Scientist: The target sequence ends in a glutamate, an acidic residue right in the binding site. What protein is this?

Colleague: A bacterial integron gene cassette protein, and the binder is a nanobody. Every structure and binding outcome here comes from prediction, with nothing measured.

Scientist: The target sequence is MTDTPLNPDAVHDRESFIRFVEALIRDREQAENLERDHPEMYRWGGANEWQNGSISSFLDCALAGAEAQDDWGVAQGPSWRDLAVFLFLGKIYE

The starting nanobody is EVQLVESGGGLVQPGGSLRLSCAASGSGFLVLSSAWYRQAPGKGRELVAGIKNNGATRYADSVKGRFTISRDNAKNTLYLQMNSLRPEDTAVYYCAFRVFNLDTATVEYYWGQGTLVTVSS

Computed backbone of the complex, before any changes:
């Protein structure tokens, strides 16, 4: 088993961020394969809890999720964790 | 931590109406989506209606045209308007909230305790 759970909370530096993004890519690829192979199972929603399957919807929801947080953008500079959470919300925010 | 307060269940005659409410409170989370489920005696829990943050809704075929889900985003309160009730709608109704925990960066699912809806003469 080589699956690494998506865990933005564990992201704290350059290396863990790179690994998180690599895991997110694999998760999206796996979801796309499942959706292609079993379209009847996923006609109403994406595999692996993906809510956003297009680039524009992913970006829109990442931004919407960030803006829903009262203190987003108040601090100087985002942490590595903040970057991972931003991307994760692109997957799961609706 | 998310706390859910449900209300609105009861006994009603066939053809009648009920409105269920479910208020989510607490801090440190974002609501991702919310839904109503129901469970009749001896059966599995089934989706009744769901609503996304963008307002998009979905309904079980058995309730389309009779039930309406809605949400007050300012109050984080979920509603289910149930019209033209039938005896087969008798069940315990549960609200469910899918949230993102801002402290742990995890998706979490919260369920209400359930409210009984009985439709009989």
């Amino acid at each position: 088993m080589t699956d690494t759970p998506l865990n933005p909370d564990a992201v704290h530096d350059r290396e863990s961020f790179i690994r998180f993004v690599e895991a997110l890519i694999r998760d999206r690829e796996q979801a796309e394969n499942l959706e292609r192979d079993h379209p009847e199972m996923y006609r109403w929603g994406g595999a692996n809890e993906w809510q956003n399957g297009s680039i524009s919807s992913f970006l829109d929801c990442a931004l919407a999720g960030a803006e829903a947080q009262d203190d987003w953008g108040v601090a100087q500079g985002p942490s590595w964790r903040d970057l991972a959470v931003f991307l994760f919300l692109g997957k799961i925010y609706e | 931590e998310v706390q859910l307060v449900e209300s609105g269940g009861g006994l009603v005659q066939p053809g009648g109406s009920l409105r269920l409410s479910c208020a989510a409170s607490g801090s440190g989370f974002l609501v991702l989506s919310s839904a109503w489920y129901r469970q009749a005696p001896g059966k599995g829990r089934e989706l009744v209606a769901g609503i996304k943050n963008n307002g998009a809704t979905r309904y079980a075929d058995s309730v389309k045209g009779r039930f309406t889900i809605s949400r007050d985003n300012a109050k984080n309160t979920l509603y289910l308007q149930m019209n033209s009730l039938r005896p087969e709608d008798t069940a315990v109704y549960y609200c469910a909230f899918r949230v993102f925990n801002l402290d742990t960066a995890t998706v979490e699912y919260y369920w209400g305790q359930g409210t009984l809806v009985t439709v009989s003469s």

Numbering runs sequentially along each chain, with no antibody scheme. Where do they meet?

Colleague: The binder's CDR1 and CDR2 loops gather around the target's final residues, Ile92, Tyr93 and Glu94. CDR3 covers a hydrophobic helical patch at target Val85, Phe88 and Leu89, and reaches acidic Glu49. Swaps always name binder residues.

Scientist: Take p.Leu32Val + p.Ser33Gly + p.Arg58Lys. Leu32 rests on target Ile92 and Tyr93, Ser33 hydrogen-bonds to Glu94, and Arg58 has no steady partner.

Colleague: This mutant comes out ahead in the prediction and becomes the current lead. Val32 keeps the packing, Gly33 only grazes Glu94, and Lys58 meets target Trp44. Binder residues 32 and 53 both gain backbone hydrogen bonds with Glu94's backbone, so smaller side chains may let the chains draw closer.

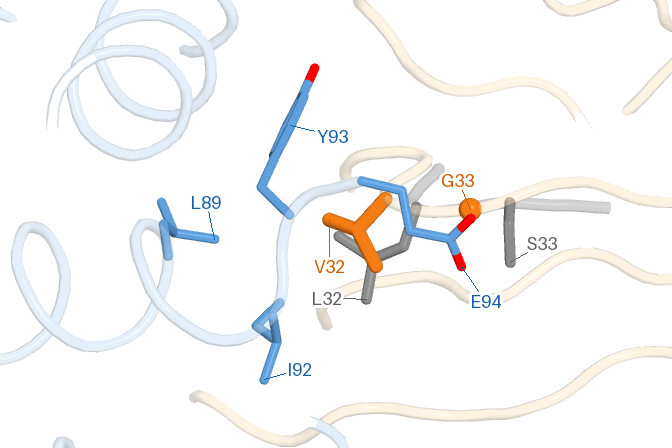
Swaps p.Leu32Val + p.Ser33Gly near target Ile92, Tyr93 and Glu94, with old side chains gray, new ones orange and target residues blue. The close-ups each come from a single predicted structure, whose polar contacts are dashed; the text follows the consensus of the predictions, so the two can differ.

Scientist: What about p.Asn53Leu + p.Arg98Pro + p.Phe100Tyr + p.Tyr109Asn? Asn53 touches target Tyr93 and Glu94, Arg98 forms salt bridges with Glu49 and Glu94, Phe100 covers the hydrophobic patch, and Tyr109 hydrogen-bonds to Glu49.

Colleague: It falls far behind, with no reliable placement on the target. Proline removes a positive charge between two acids and constrains CDR3, a plausible cause, though the swaps can't be separated.

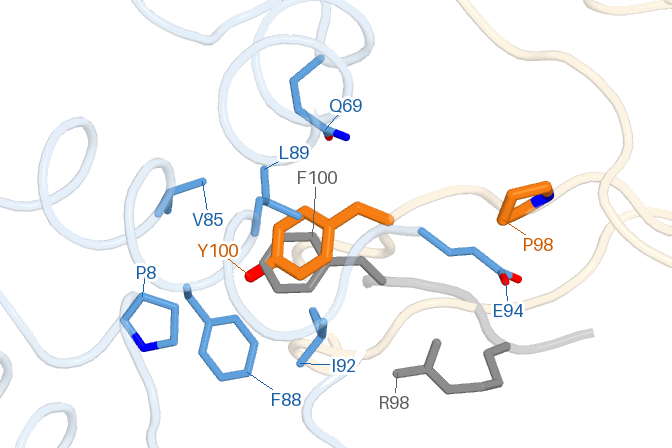
Swaps p.Phe100Tyr + p.Arg98Pro with target Val85, Phe88, Leu89, Ile92 and Glu94.

Scientist: Consider p.Gly33Arg + p.Tyr59Ile + p.Arg98Met. Gly33 brushes target Glu94, Tyr59 has no stable contact, and Arg98 holds those salt bridges.

Colleague: The prediction puts it well behind the current lead. Met98 lies against target Glu49 but cannot pair with its charge. Arg33 reaches Trp44, Ile59 stays uninvolved, and binder Val32 loses its backbone bond. Lost charge pairing and crowding at 33 could both contribute.

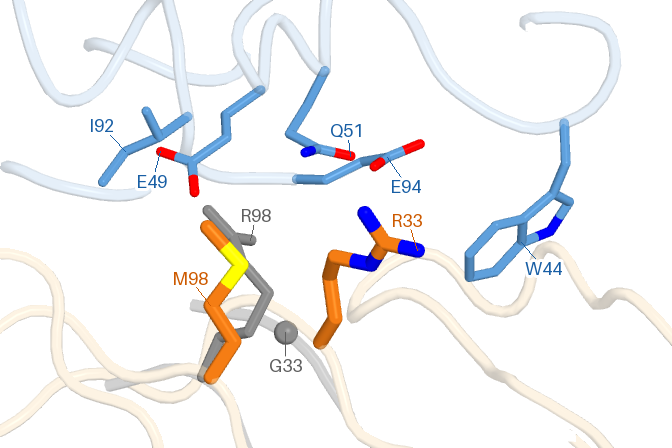
Swaps p.Arg98Met + p.Gly33Arg with target Trp44, Glu49 and Glu94.

Scientist: And p.Leu30Ile + p.Asn53Ala + p.Val107Arg? Leu30 sits on target Ala68 and Gln69, Asn53 on Tyr93, and Val107 on Phe88 and Ile92.

Colleague: That comes out behind. Ile30 extends its packing to target Gly65 and Leu89, and Ala53 preserves the old contacts. Arg107 pairs with Glu49 but approaches the target's positive Lys91, while binder Arg98 loses a hydrogen bond to Ile92's backbone. Repulsion and that disturbance may outweigh the gains.

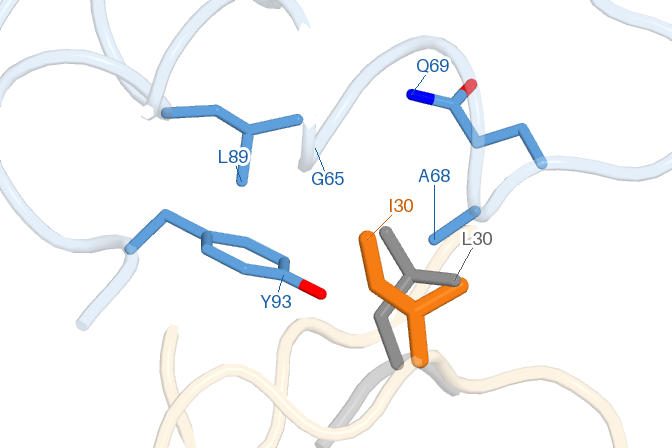
Swap p.Leu30Ile with target Gly65, Ala68, Gln69 and Leu89.

Scientist: How does p.Val32Glu + p.Lys58Tyr + p.Ala105Tyr fare? Val32 nestles against target Ile92 and Tyr93, Lys58 against Trp44, and Ala105 against Pro8 and Asp9.

Colleague: Far behind, and the model finds no convincing complex. Glu32 would bring negative charge into a hydrophobic spot beside target Glu94, and Tyr105 may be too bulky.

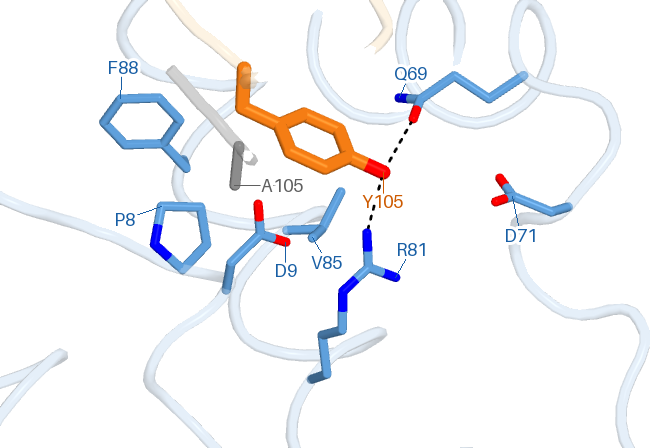
Swap p.Ala105Tyr with target Pro8, Asp9 and Phe88.

Scientist: Now p.Leu30Ile + p.Asn53Lys + p.Asn54Glu + p.Gly55Arg. Leu30 touches target Ala68 and Gln69, Asn53 holds Tyr93 and Glu94, Asn54 skims Glu94, and Gly55 has no regular partner.

Colleague: It comes out ahead, and all four swaps join the current lead. Lys53 keeps the backbone bond, lies along target Asp60, Cys61 and Ala64, and forms a salt bridge with Asp60. Ile30 again packs more broadly, Glu54 meets target Ser57, and Arg55 makes no steady contact. The new charge pair likely helps, but isn't isolated.

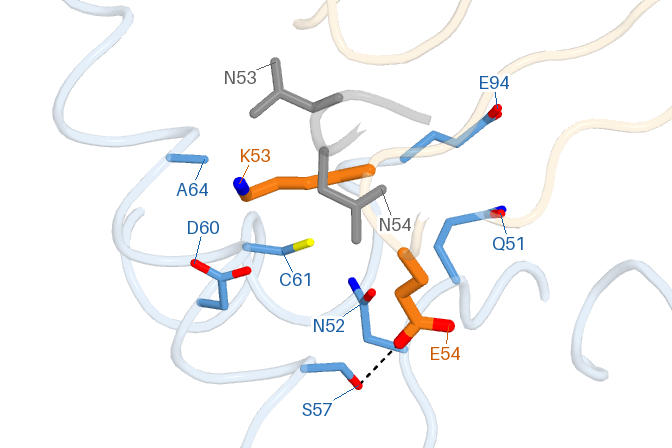
Swaps p.Asn53Lys + p.Asn54Glu with target Ser57, Asp60, Cys61 and Glu94.

Scientist: Suppose we take p.Thr57Asp + p.Phe100Arg + p.Asp103Tyr + p.Tyr109Leu. Thr57 grazes target Trp44, Phe100 covers the patch, Asp103's backbone bonds to Arg81, and Tyr109 bonds to Glu49.

Colleague: The mutant lands far behind in the prediction, and the nanobody shifts position. Arg100 pairs with target Asp9 but sits near positive Arg81, and the other new residues find no lasting partners. Binder Ile30 loses most of its packing. A salt bridge seems a poor substitute for covering the hydrophobic patch.

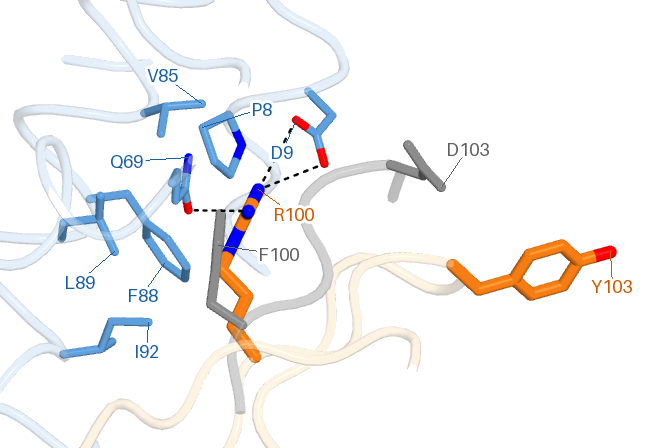
Swaps p.Phe100Arg + p.Asp103Tyr with target Asp9, Val85, Phe88 and Leu89.

Scientist: What of p.Gly33His + p.Gly50Phe + p.Ile51Phe + p.Leu102Glu? The first three old residues lie lightly against target Glu94 or Trp44. Leu102 packs against Gln69, with its backbone bonded to Arg81.

Colleague: Predicted to trail by a wide margin. Phe50 reaches target Trp44, but binder Lys52 loses its hold there and Lys53 its packing on Asp60, suggesting that the added rings displace CDR2. Glu102 keeps the old contacts and bonds to target Asp70's backbone, at the price of bringing like charges together.

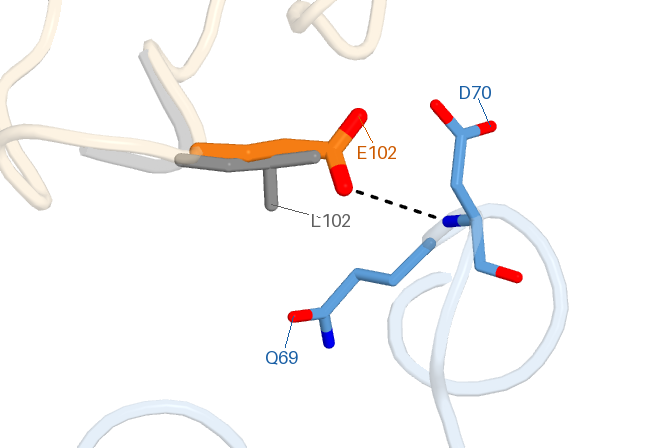
Swap p.Leu102Glu with target Gln69 and Asp70.

Scientist: Then p.Gly33Lys + p.Glu54Leu + p.Phe100Tyr? Gly33 is beside target Glu94, Glu54 on Ser57, and Phe100 on the patch.

Colleague: It comes out far behind. Tyr100 still covers the patch, Lys33 touches target Glu94, and Leu54 reaches Asp60, while binder Lys53 loses its packing on Asp60 and Cys61. Every large residue tried at 33 accompanies a large drop, which suggests limited room, though other swaps always come along.

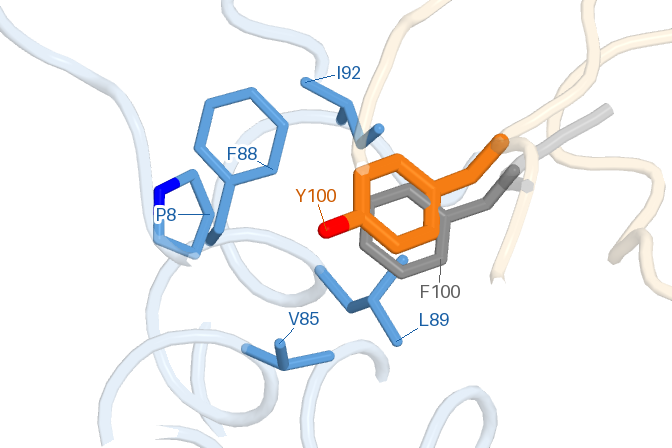
Swap p.Phe100Tyr with target Val85, Phe88, Leu89 and Ile92.

Scientist: What does p.Val32Tyr do alone? Valine touches target Ile92 and Tyr93 and shares a backbone bond with Glu94.

Colleague: That swap is enough to put the design far behind, without a dependable docked structure. The space probably accepts a compact aliphatic group but not a phenol ring.

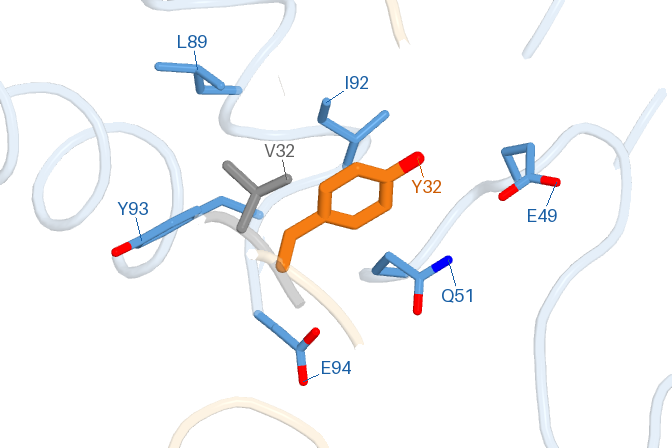
Swap p.Val32Tyr with target Ile92, Tyr93 and Glu94.

Scientist: And p.Ala56Ser, where alanine just brushes target Trp44?

Colleague: It comes out about level, so the current lead stays. The serine finds no steady partner. Binder Lys52's bond to target Gln51 and Glu54's contact with Ser57 disappear, apparently at little cost.

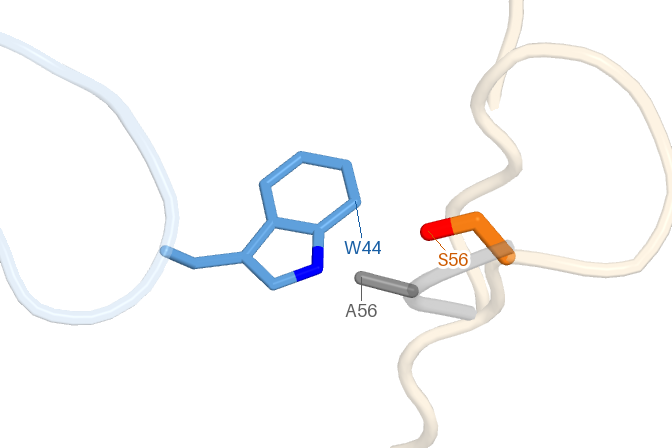
Swap p.Ala56Ser beside target Trp44.

Scientist: How about p.Tyr109Leu by itself? The tyrosine hydrogen-bonds to target Glu49.

Colleague: The prediction is essentially a tie, and tyrosine stays. Leucine makes no stable contact, so that bond seems dispensable, perhaps because water can replace it.

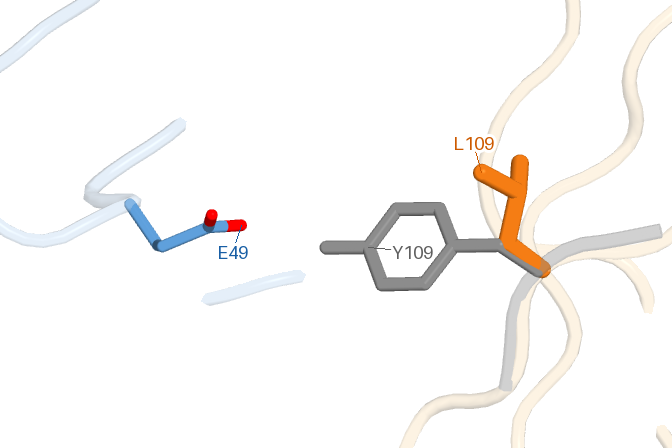
Swap p.Tyr109Leu beside target Glu49.

Scientist: Consider p.Val32Leu + p.Val99Ile + p.Tyr109Leu. Val32 sits on target Ile92 and Tyr93, Val99 has no consistent contact, and Tyr109 bonds to Glu49.

Colleague: This one ends up behind. Leu32 keeps valine's contacts and neither other residue engages, but binder Ile30, Lys52 and Lys53 each lose something. Since the swap at 109 is neutral alone, extra bulk at 32 or 99 probably nudges the loops.

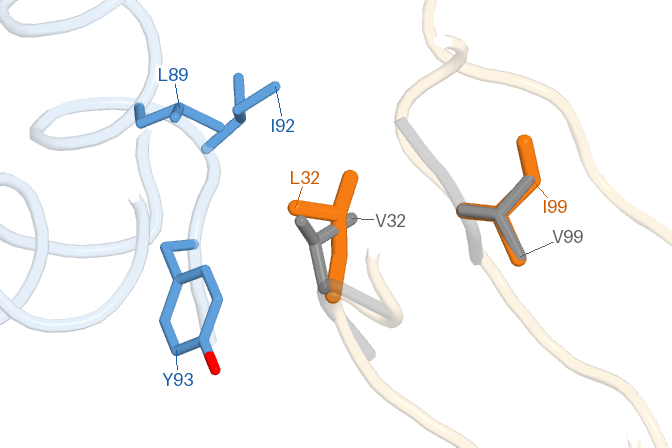
Swaps p.Val32Leu + p.Val99Ile with target Leu89, Ile92 and Tyr93.

Scientist: What happens with p.Ile30Val + p.Lys53Asn + p.Ala105Gln + p.Val107Glu? Ile30 spans target Gly65 to Gln69 and touches Leu89, Lys53 pairs with Asp60, Ala105 meets Pro8 and Asp9, and Val107 meets Ile92.

Colleague: It drops far behind, and no trustworthy binding mode emerges. Asn53 is tolerated in earlier leads, so losing the salt bridge is unlikely to explain everything. Glu107 would put an acid on a hydrophobic surface near target Glu49.

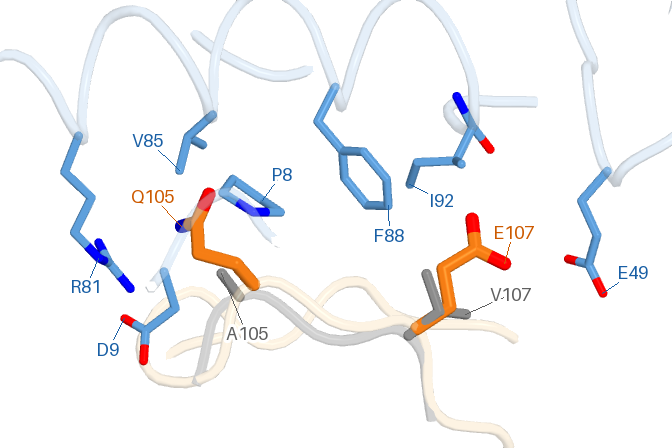
Swaps p.Val107Glu + p.Ala105Gln, laid onto the earlier design's pose, with target Pro8, Asp9, Glu49 and Ile92.

Scientist: And p.Ile30Pro + p.Val32Thr + p.Asp103Asn + p.Ala105Ile? Ile30 and Val32 supply CDR1's packing, Asp103's backbone bonds to target Arg81, and Ala105 touches Pro8 and Asp9.

Colleague: Far behind in the prediction, with the placement unresolved. Proline may distort CDR1, and threonine adds polarity to a hydrophobic contact. Each mutant that enlarges Ala105 fails to dock convincingly, but none tests it alone.

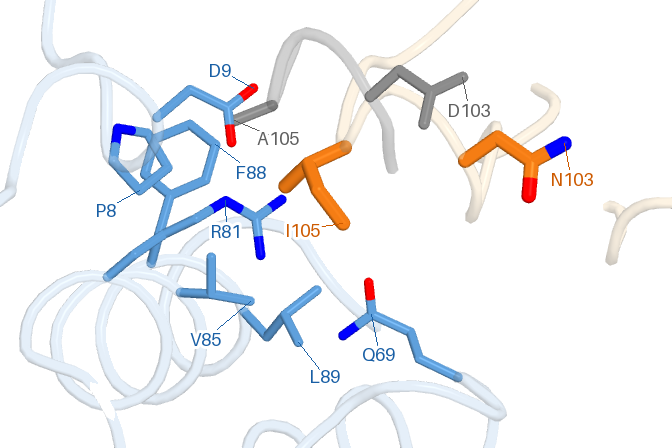
Swaps p.Ala105Ile + p.Asp103Asn with target Pro8, Asp9 and Arg81.

Scientist: Take p.Gly50Gln + p.Lys58Asp + p.Leu102Val. Gly50 grazes target Trp44, Lys58 packs against it, and Leu102 contacts Gln69 and Arg81.

Colleague: The current lead stays, as this comes out behind. Val102 keeps the backbone bond but no longer reaches target Gln69. Gln50 skims Glu94, and Asp58 still touches Trp44, though binder Lys52 stops packing there. Thinner packing and more negative charge facing an acidic target may both matter.

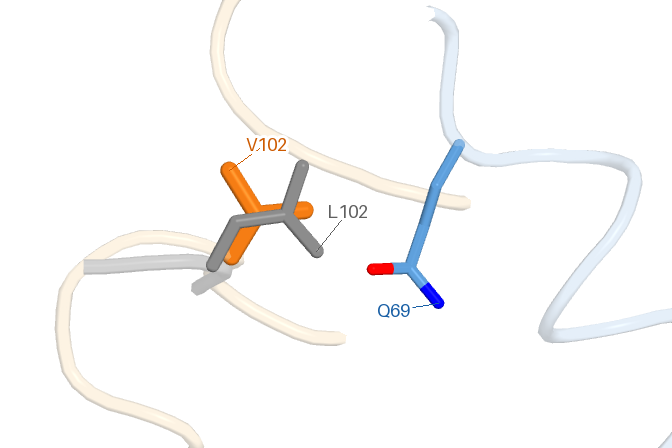
Swap p.Leu102Val beside target Gln69.

Scientist: What about p.Ala56Gly, removing the methyl group that brushes target Trp44?

Colleague: It comes out ahead and becomes the current lead. Glycine itself barely makes contact, but binder Lys53 now packs against target Glu94, and binder Glu54 meets target Asn52 and bonds to the backbone of target Gly53. Glycine probably allows a CDR2 turn that alanine and serine disfavor.

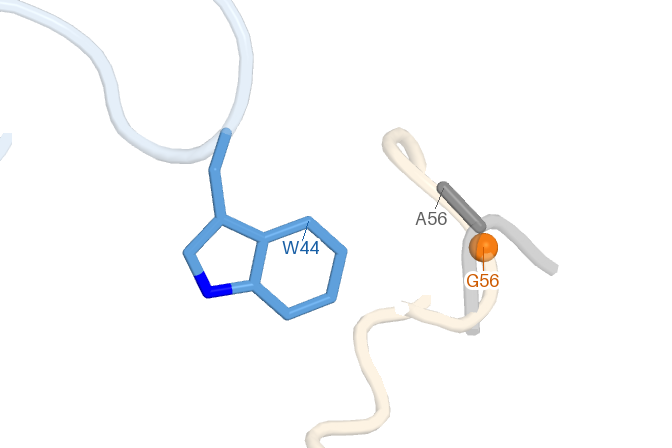
Swap p.Ala56Gly beside target Trp44.

Scientist: And p.Val32Leu + p.Ser34Gly + p.Arg55Lys + p.Phe100Trp? Val32 holds the target's final residues, Ser34 grazes Glu94, and Phe100 covers the patch. In this lead, Arg55 bonds to the backbone of target Tyr42, Arg43 and Trp44.

Colleague: The prediction leaves it far behind. Lys55 gives up that network, Leu32 loses the backbone bond, and Gly34 has no steady contact. Trp100 bonds to target Gln69 but leaves Val85, and binder Ile30 and Lys53 lose packing. Lysine likely cannot match arginine's spread of hydrogen-bond donors, and the larger residues may disturb the fit.

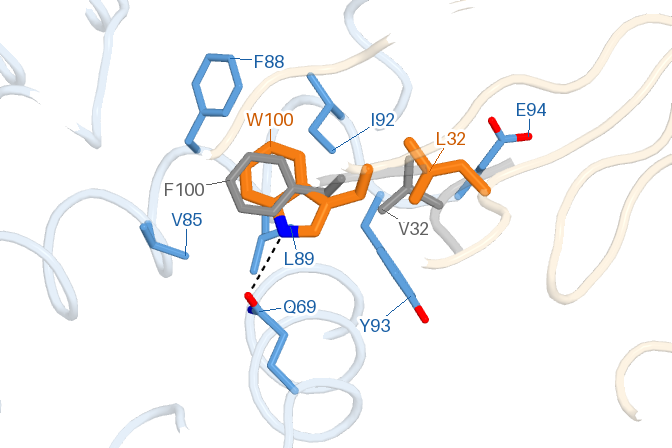
Swaps p.Phe100Trp + p.Val32Leu with target Gln69, Val85, Phe88, Ile92 and Glu94.

Scientist: Which design is best overall?

Colleague: The one carrying p.Leu30Ile + p.Leu32Val + p.Ser33Gly + p.Asn53Lys + p.Asn54Glu + p.Gly55Arg + p.Ala56Gly + p.Arg58Lys. It comes out far ahead of the start, with a confidently predicted interface.

Its sequence is EVQLVESGGGLVQPGGSLRLSCAASGSGFIVVGSAWYRQAPGKGRELVAGIKKERGTKYADSVKGRFTISRDNAKNTLYLQMNSLRPEDTAVYYCAFRVFNLDTATVEYYWGQGTLVTVSS

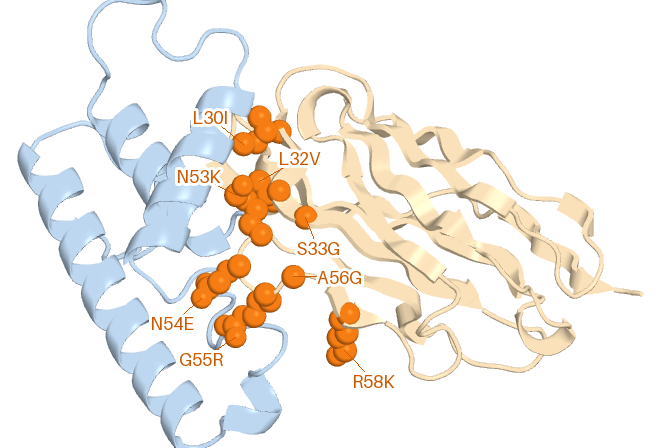
The whole final complex, with the target pale blue, the binder pale orange and side chains that differ from the start as orange spheres.

Scientist: So what does this target want from a binder?

Colleague: The predictions favor a close fit around target Glu94: compact, hydrophobic valine at binder position 32, glycine at 33, and backbone bonds from 32 and 53. They favor positive charge facing the target's acids, with Arg98 between Glu49 and Glu94, and Lys53 at Asp60. The target's hydrophobic helices suit binder Ile30, Phe100 and Leu102, with a small residue at 105. Around target Trp44, they favor binder Lys52, Arg55 and Lys58, with glycine at 56 to let the loop settle.

The predictions disfavor bulk at 32 or 33, losing Arg98, and charge at 100 or 107, even when a salt bridge results. Most of that is inferred from combined swaps. The firmest lessons are to avoid tyrosine at 32, to prefer glycine at 56, and to expect little from Tyr109's hydrogen bond.